The target is an ECF-subfamily RNA polymerase sigma-70 factor from Nocardioidaceae, possibly a single domain of it: MSTANLSDPDLRRLLVRAATGDVEAFLDFYDATCAVTWRLELCRHGHADRAKDAVTRRYVGAWLHAAAQARSGLSARAWLLSLSPDLMPPLAWDDVARVGA

The starting binder is a 122-residue nanobody: QVQLQESGGGLVQPGGSLRLSCAASGFTLRLSAMSWVRQAPGEGREWVSSIIFIGDSTYYADSVKGRFTIARDNVKNTLYLLMDSLKSDDTAVYYCAKFKDPFGLDGEYDYWGQGTQVTVSS

Structure prediction before any mutation:
Amino acid sequence: MSTANLSDPDLRRLLVRAATGDVEAFLDFYDATCAVTWRLELCRHGHADRAKDAVTRRYVGAWLHAAAQARSGLSARAWLLSLSPDLMPPLAWDDVARVGA
Amino acid sequence: QVQLQESGGGLVQPGGSLRLSCAASGFTLRLSAMSWVRQAPGEGREWVSSIIFIGDSTYYADSVKGRFTIARDNVKNTLYLLMDSLKSDDTAVYYCAKFKDPFGLDGEYDYWGQGTQVTVSS
């Protein structure tokens, strides 16, 4: 499915839906924006694992703060690029407490 | 409705290999953060591995790094755990579990499979 050329109003609508917990709208937003984001982070980091971490942190920020785009005064694409991956918490997957016992 | 069904467990000798499968229905695996979690007899649950959708990012407990591989097939909507160089300490019931959110940020699972038994003995 190609979402690479969604209009700014379409992207903004996806982020509004994502802010309500709509995971599929968020995935559509990711698919439409990820090619540029990946290219930039790969150029910046020179190592695939670091680029992957930076992309992940950026989209975690986009998921958590999707409602903020509307207040930003930026297009959805510019807003996404304005997010700082370094300010997002790292994913902590080795915590046994995640298994709920 | 969401269902997770594990298979592929069994009895294997130390140093052997197994592939576990977790067939998912009622949601798109591509959209989800997923884990393999195991429980040995008389023990608490132990996190083994996780995968998220961005870049097929994968994470492993130290006890399994280099020996286990988590993977998914988005066409079959199936999660895998490829287990190599099995040790007796790997004996457990293995569960697949779905995080509530697509990144697993709050550490909560909303769905669990029934489990599949893996037994490593000489």
């Amino acid at each position: 499915m190609s979402t690479a050329n969604l209009s700014d109003p379409d992207l903004r609508r996806l982020l509004v839906r994502a802010a309500t917990g709509d995971v599929e709208a968020f995935l559509d937003f990711y698919d439409a924006t990820c090619a540029v984001t990946w290219r930039l982070e790969l150029c910046r980091h020179g190592h695939a694992d670091r680029a992957k971490d930076a992309v992940t942190r950026r989209y975690v920020g986009a998921w958590l703060h999707a409602a903020a785009q509307a207040r930003s005064g930026l297009s959805a694409r510019a807003w996404l690029l304005s997010l700082s991956p370094d300010l997002m918490p790292p994913l902590a997957w080795d915590d046994v407490a995640r298994v709920g016992a | 409705q969401v269902q997770l069904q594990e298979s592929g467990g069994g009895l294997v000798q130390p140093g052997g290999s197994l592939r576990l499968s977790c067939a998912a229905s009622g949601f798109t695996l591509r959209l989800s953060a997923m884990s393999w979690v195991r429980q040995a007899p008389g023990e608490g649950r132990e996190w083994v591995s996780s995968i998220i959708f961005i870049g097929d990012s994968t994470y492993y407990a130290d006890s399994v790094k280099g020996r286990f591989t988590i993977a998914r097939d988005n066409v079959k909507n199936t999660l895998y755990l490829l287990m190599d160089s099995l040790k007796s300490d790997d004996t457990a019931v293995y569960y697949c579990a779905k995080f509530k959110d697509p990144f697993g940020l709050d550490g909560e699972y909303d769905y669990w499979g029934q489990g599949t038994q893996v037994t490593v003995s000489s």

The site combines a largely hydrophobic helical face of the target, including Val23, Phe26, Leu27, Tyr30, Val60, Trp63 and Leu64, with a loop around Trp93. The starting binder meets the helices mainly through CDR2 and CDR3, while its Trp47, Ser50, Ile52, Tyr59 and Phe99 gather around target Trp93. Numbering runs sequentially along each chain rather than by an antibody scheme, and all substitutions are in the binder. Nothing here is measured: structures and outcomes alike are a model's predictions.

## Variant 1: Leu31 and Pro102

Per the model, Leu31 to His with Pro102 to His probably leaves recognition of the target intact. In CDR1, His31 trades packing on target Leu27 for Val23 and Glu24, hydrogen bonding to the latter. In CDR3, His102 keeps target Val23 but loses Trp63. Gains and losses may cancel, and the starting design remains the incumbent, the best so far.

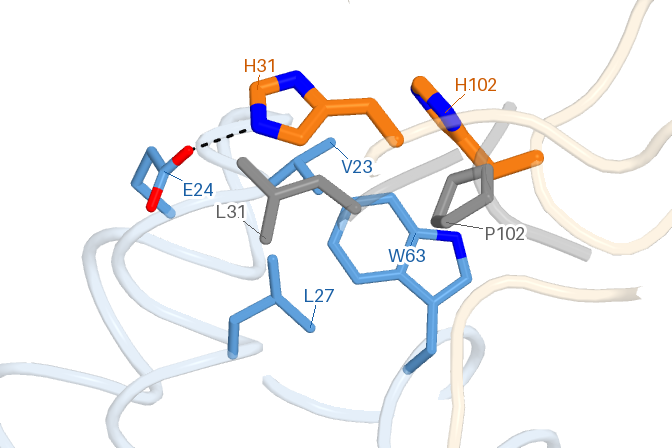
Leu31 to His and Pro102 to His, with old side chains gray, new ones orange, and target Val23, Glu24, Leu27 and Trp63 blue. Dashes in these pictures mark polar contacts in a single prediction; a bond that most other predictions lack is treated as absent in the text.

## Variant 2: Arg30 and Tyr59

Carrying Arg30 to Met and Tyr59 to Met, the binder forms a weaker predicted interaction than the incumbent. Arg30 in CDR1 normally makes a salt bridge to target Asp31, and Tyr59 in CDR2 rests against target Trp93. Methionine offers neither charge nor ring, but the variant cannot be placed reliably, so its contacts are unknown.

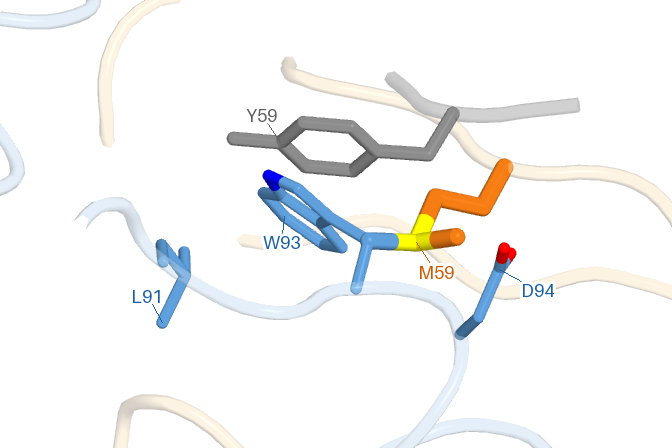
Binder Tyr59 to Met, with target Leu91, Trp93 and Asp94.

## Variant 3: Ser57 and Leu105

Ser57 to Ala with Leu105 to Phe yields a binder expected to grip less firmly than the incumbent. Ala57 in CDR2 only grazes target Lys52, where serine packs, and the backbone hydrogen bond from binder Gly55 to that lysine disappears. Phe105 in CDR3 keeps target Leu64 but exchanges Val60 for Pro89. Either substitution could be responsible.

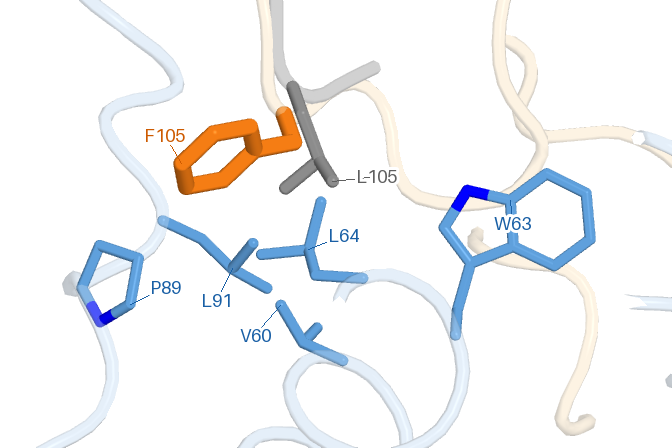
Leu105 to Phe, with target Val60, Leu64 and Pro89.

## Variant 4: Leu31 and Gly55

Leu31 to Val with Gly55 to Asp seems to hurt modelled binding. The original residues pack against target Leu27 and hydrogen bond to target Lys52, respectively, and no trustworthy structure emerges for their replacements. A carboxylate beside the hydrophobic helices may be costly, though its effect is not isolated.

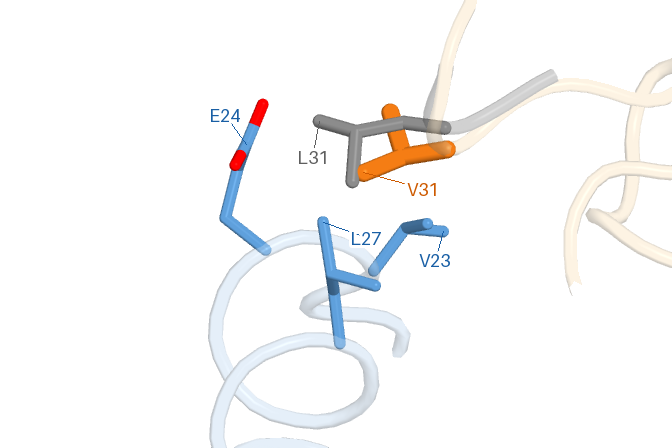
Leu31 to Val, with target Val23, Glu24 and Leu27.

## Variant 5: Gly104

Gly104 to Met is predicted to reduce affinity. This CDR3 glycine just brushes target Trp93, and with methionine the binding arrangement becomes uncertain. A long, flexible side chain may fit poorly here, but there are no contacts to confirm that.

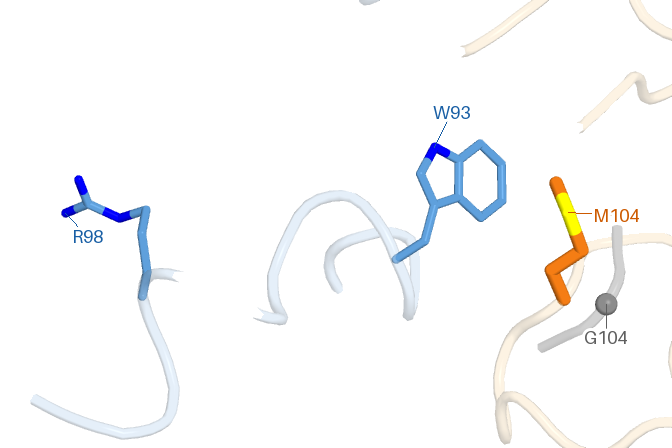
Gly104 to Met, with target Trp93 and Arg98.

## Variant 6: Ser57 and Tyr59

The model estimates that Ser57 to Gly with Tyr59 to Trp leaves binding about unchanged. The larger ring keeps target Trp93 and also reaches Thr56 and Leu91, while glycine gives up most of the contact with target Lys52. Broader aromatic packing may offset that loss.

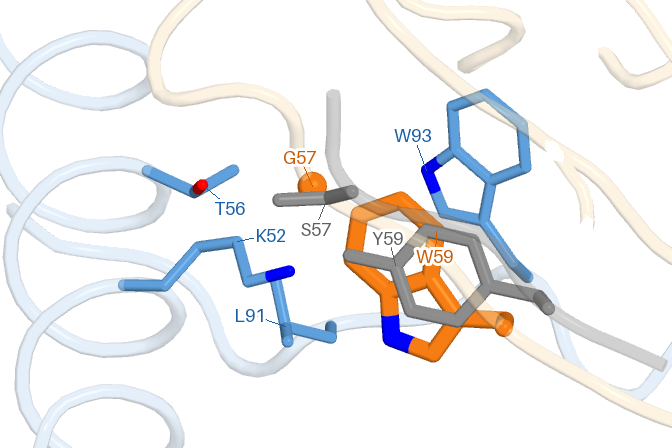
Binder Tyr59 to Trp and Ser57 to Gly, with target Lys52, Thr56, Leu91 and Trp93.

## Variant 7: Gly55 and Gly104

Per the model, Gly55 to Phe with Gly104 to Pro probably enhances recognition. Phe55 lays its ring against target Tyr30, Thr56 and Tyr59, and binder Asp56 takes over the backbone hydrogen bond to target Lys52. Pro104 turns a glancing contact into packing on target Leu91 and Trp93, with a hydrogen bond between its backbone and that of target Ala92.

The binder shifts, and its Ile52 and Phe53 lose some packing. Plausibly the aromatic ring covers hydrophobic surface while proline steadies CDR3 as methionine cannot, but neither earns the credit alone. Both carry forward in the new incumbent.

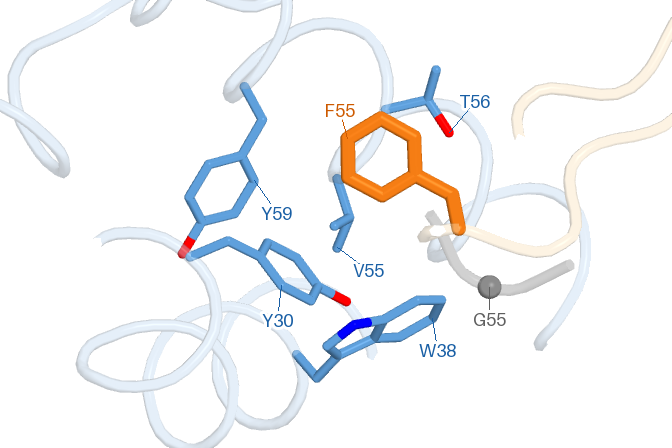
Gly55 to Phe, with target Tyr30, Thr56 and Tyr59.

## Variant 8: Asp106

Carrying Asp106 to Arg, the binder roughly matches the incumbent in predicted strength. Either side chain at this CDR3 position only skims target Ala92, which may be why reversing the charge matters so little. Asp106 stays.

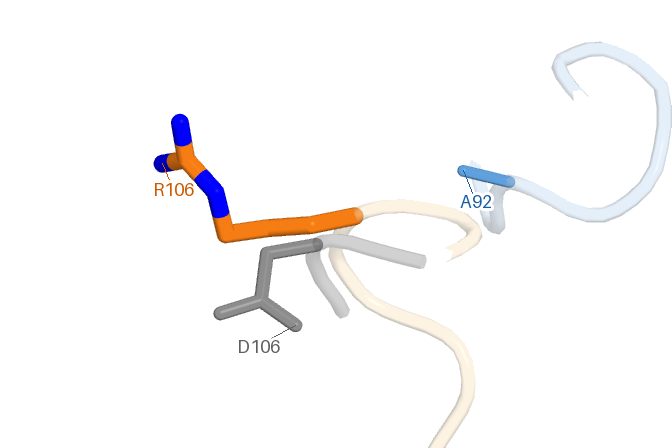
Asp106 to Arg, with target Ala92.

## Variant 9: Leu31

Leu31 to Gly yields a binder computed to hold the target more firmly than the incumbent. Leucine by now packs against target Val23, Glu24 and Leu27, whereas glycine hardly reaches Val23 and Leu27. The contacts do not explain the gain, though less crowding or a freer CDR1 backbone might. Gly31 joins the incumbent.

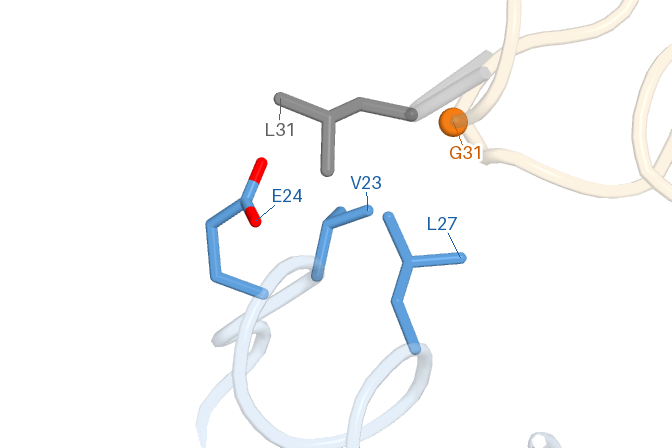
Leu31 to Gly, with target Val23, Glu24 and Leu27.

## Variant 10: Leu105 and Asp106

Leu105 to Phe with Asp106 to Arg appears to weaken predicted binding. Phe105 keeps target Leu64 and adds Pro89 and a backbone hydrogen bond with Ala92. However, binder Pro104 loses its own bond to that alanine and its packing on target Leu91. Arg106 remains peripheral and is neutral alone in variant 8, so phenylalanine is the likelier cause.

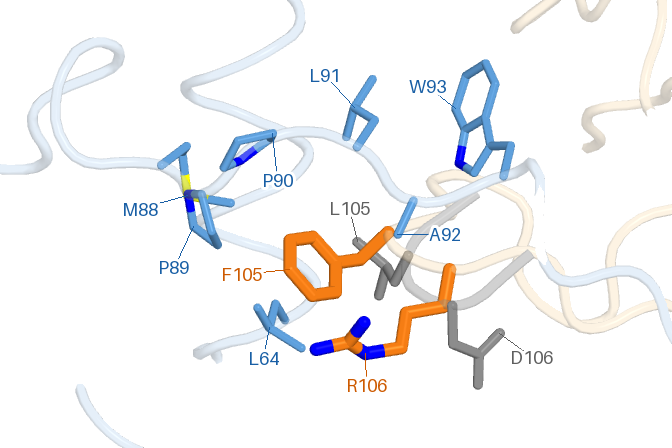
Leu105 to Phe and Asp106 to Arg, with target Leu64, Pro89, Leu91 and Ala92.

## Variant 11: Ser32

Ser32 to His is predicted to be about neutral for affinity. Neither residue at this CDR1 position makes lasting contact with the target, which probably explains the tolerance, although binder Phe55 loses touch with target Val55. Ser32 stays.

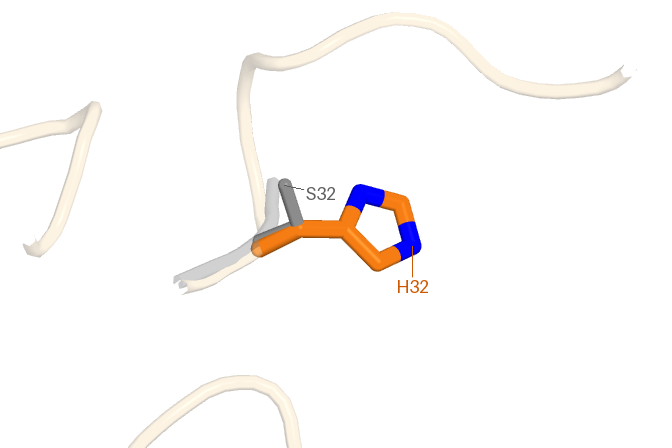
Ser32 to His, with no target residue near enough to draw.

## Variant 12: Phe99 and Pro102

The model estimates that Phe99 to Tyr with Pro102 to Glu diminishes binding. Tyr99 in CDR3 preserves the packing on target Trp93, while Glu102 retains target Val23 but loses Trp63. Histidine loses the same contact in the neutral variant 1, so charge against a nonpolar patch may be the trouble, though the added tyrosine hydroxyl could also contribute.

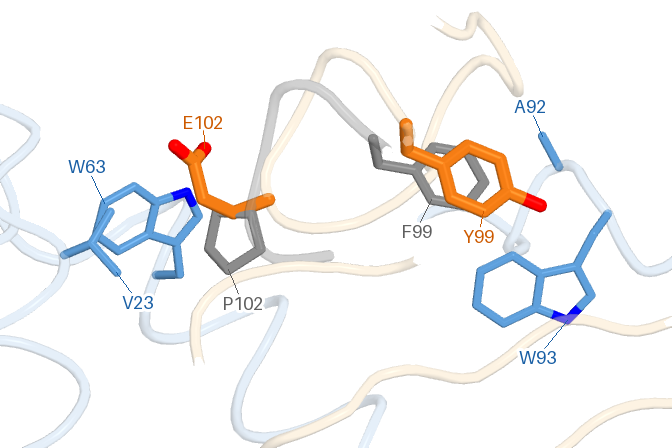
Pro102 to Glu and Phe99 to Tyr, with target Val23, Trp63 and Trp93.

## Variant 13: Phe99 and Leu105

Per the model, Phe99 to Ala with Leu105 to Phe probably leaves recognition much as it is. Alanine gives up target Trp93, but Phe105 extends from target Leu64 to Val60, Trp63 and Leu91, and binder Asp101 gains a hydrogen bond to target Trp63. Removing one ring may make room for the other, unlike in variants 3 and 10. Neither substitution is kept.

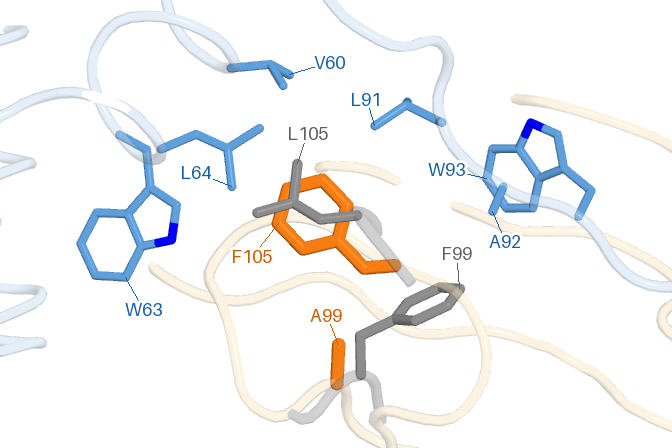
Leu105 to Phe and Phe99 to Ala, with target Val60, Trp63, Leu64, Leu91 and Trp93.

## Variant 14: Asp101 and Phe103

Carrying Asp101 to Tyr and Phe103 to Asp, the binder forms a far weaker predicted interaction than the incumbent. Phe103 in CDR3 nestles among target Phe26, Tyr59, Val60 and Trp63, of which aspartate keeps only Trp63. Tyr101 packs on that tryptophan, which Asp101 merely grazes. Replacing a ring with a charge in this hydrophobic cluster is probably the main cost, though it is not tested alone.

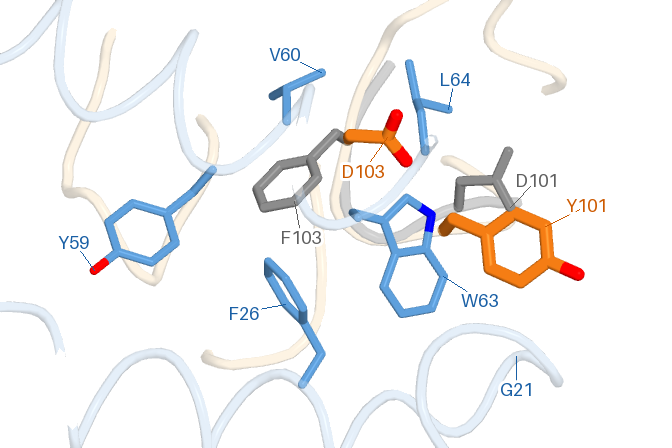
Phe103 to Asp and Asp101 to Tyr, with target Phe26, Tyr59, Val60 and Trp63.

## Variant 15: Asp101 and Pro102

Asp101 to Asn with Pro102 to Leu yields a binder expected to grip more firmly than the incumbent. Leu102 keeps proline's contacts with target Val23 and Trp63 and adds Phe26, while Asn101 loses even the faint contact with target Trp63. Leucine plausibly fills the nonpolar patch better, and removing the neighbouring charge may help too. Both enter the incumbent.

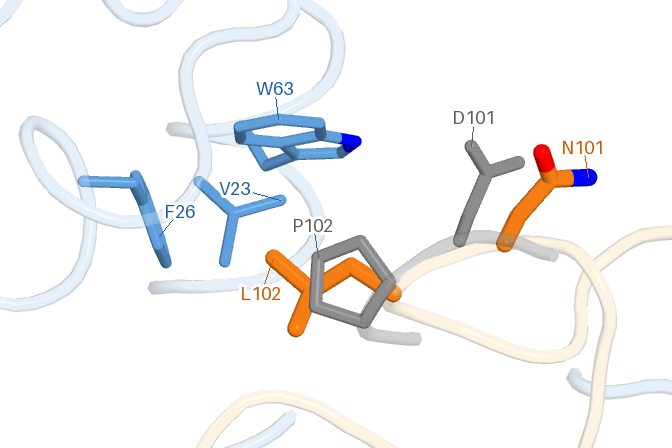
Pro102 to Leu and Asp101 to Asn, with target Val23, Phe26 and Trp63.

## Variant 16: Ile54 and Leu102

Ile54 to Asp with Leu102 to Arg seems to hurt modelled binding severely. Asp54 in CDR2 holds target Leu27 but loses Tyr30. Arg102 still meets target Val23 and Trp63, yet both it and binder Phe103 lose target Phe26. Each substitution puts a charge on hydrophobic surface, where shedding water is likely to go unrepaid.

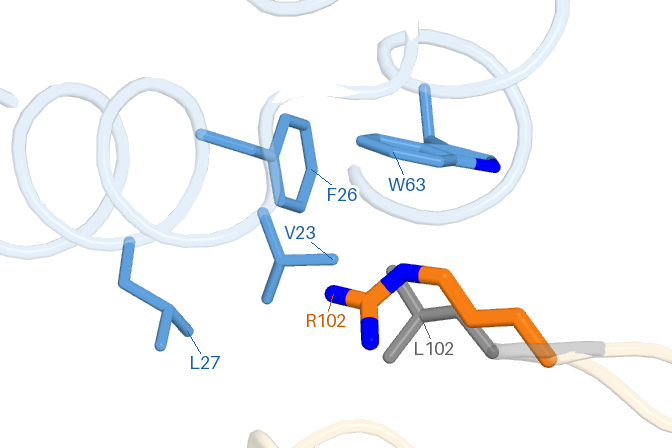
Leu102 to Arg, with target Val23, Phe26, Leu27 and Trp63.

## Variant 17: Gly107

Gly107 to Arg is predicted to lower affinity. Where this CDR3 glycine lightly touches target Ala92 and Asp95, arginine packs against both and forms a salt bridge with the aspartate. It also comes close to target Arg98, so repulsion, or the loss of glycine's flexibility, may outweigh the new bridge.

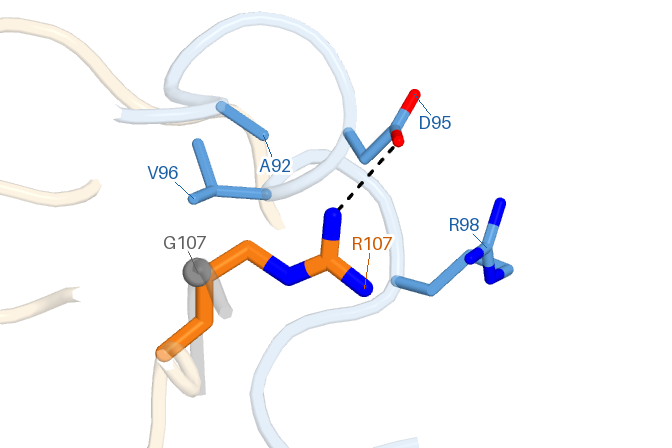
Gly107 to Arg, with target Ala92, Asp95 and Arg98.

## Variant 18: Tyr59 and Leu105

The model estimates that Tyr59 to Asn with Leu105 to Ile weakens binding. Asn59 keeps target Trp93 but loses Leu91, and Ile105 keeps target Leu64 but loses Val60. Binder Phe99 and Tyr109 also lose their hold on target Trp93. A smaller polar residue and a differently branched one seem to cover the site less fully.

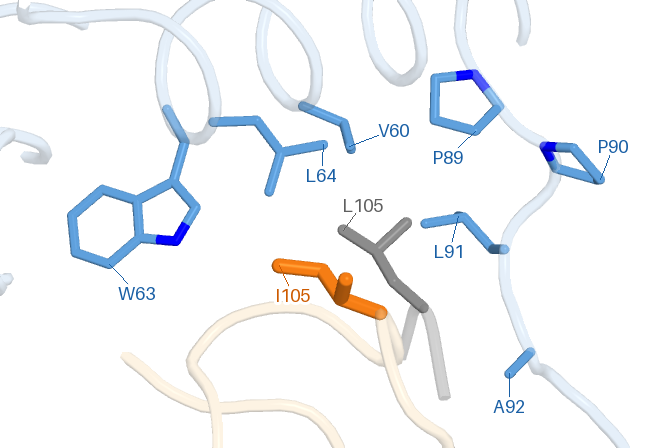
Leu105 to Ile, with target Val60, Leu64 and Leu91.

## Variant 19: Leu105 and Tyr109

Per the model, Leu105 to Trp with Tyr109 to Arg probably impairs recognition greatly. Trp105 adds target Trp63 to leucine's partners, Val60 and Leu64. Arg109 in CDR3 keeps a hydrogen bond to the backbone of target Trp93 and adds one at Asp95. These contacts do not explain the drop, for which crowding and the new charge are only possible reasons.

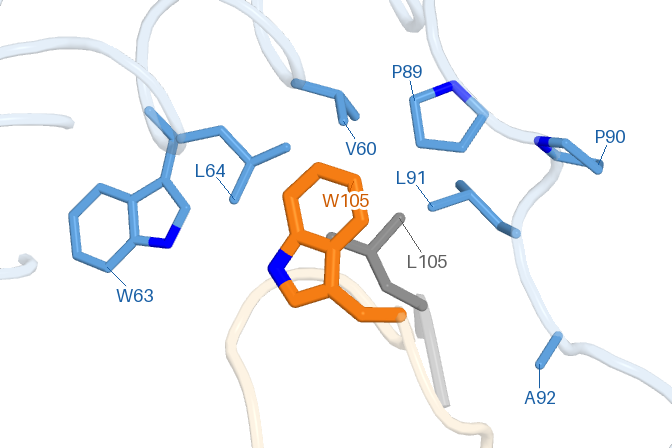
Leu105 to Trp, with target Val60, Trp63 and Leu64.

## The resulting design

The best design overall is variant 15, predicted to be far better than the start. It carries Leu31 to Gly, Gly55 to Phe, Asp101 to Asn, Pro102 to Leu and Gly104 to Pro.

Its sequence is: QVQLQESGGGLVQPGGSLRLSCAASGFTLRGSAMSWVRQAPGEGREWVSSIIFIFDSTYYADSVKGRFTIARDNVKNTLYLLMDSLKSDDTAVYYCAKFKNLFPLDGEYDYWGQGTQVTVSS

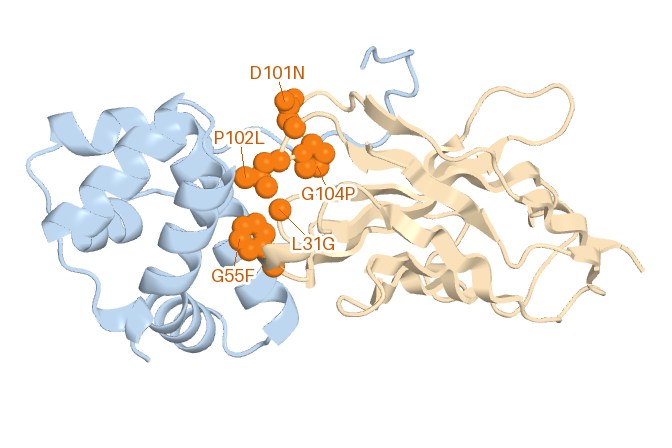
The final complex, with the target pale blue, the binder pale orange and side chains that differ from the start as orange spheres.

## What the target wants

The predictions favor hydrophobic coverage of the helices. In the confidently modelled final interface, binder Leu102 and Phe103 share target Phe26 and Trp63, and binder Leu105 covers target Val60 and Leu64. The binder's aliphatic Ile54 and aromatic Phe55 extend that coverage around target Tyr30.

At the target loop, the predictions favor rings and backbone hydrogen bonds. Binder Trp47, Tyr59, Phe99 and Pro104 surround target Trp93, while binder Pro104 and Tyr109 bond to the loop's backbone. Binder Arg30, Asp56 and Ser57 add polar links to target Asp31, Lys52 and Thr56, respectively, and glycine is preferred to leucine at binder position 31.

The predictions argue against methionine at binder position 104 and arginine at 107. Paired substitutions also caution against charges at 54, 55, 102, 103 and 109, and against a large ring at 105 while binder Phe99 remains. Extra contacts alone do not ensure better predicted binding.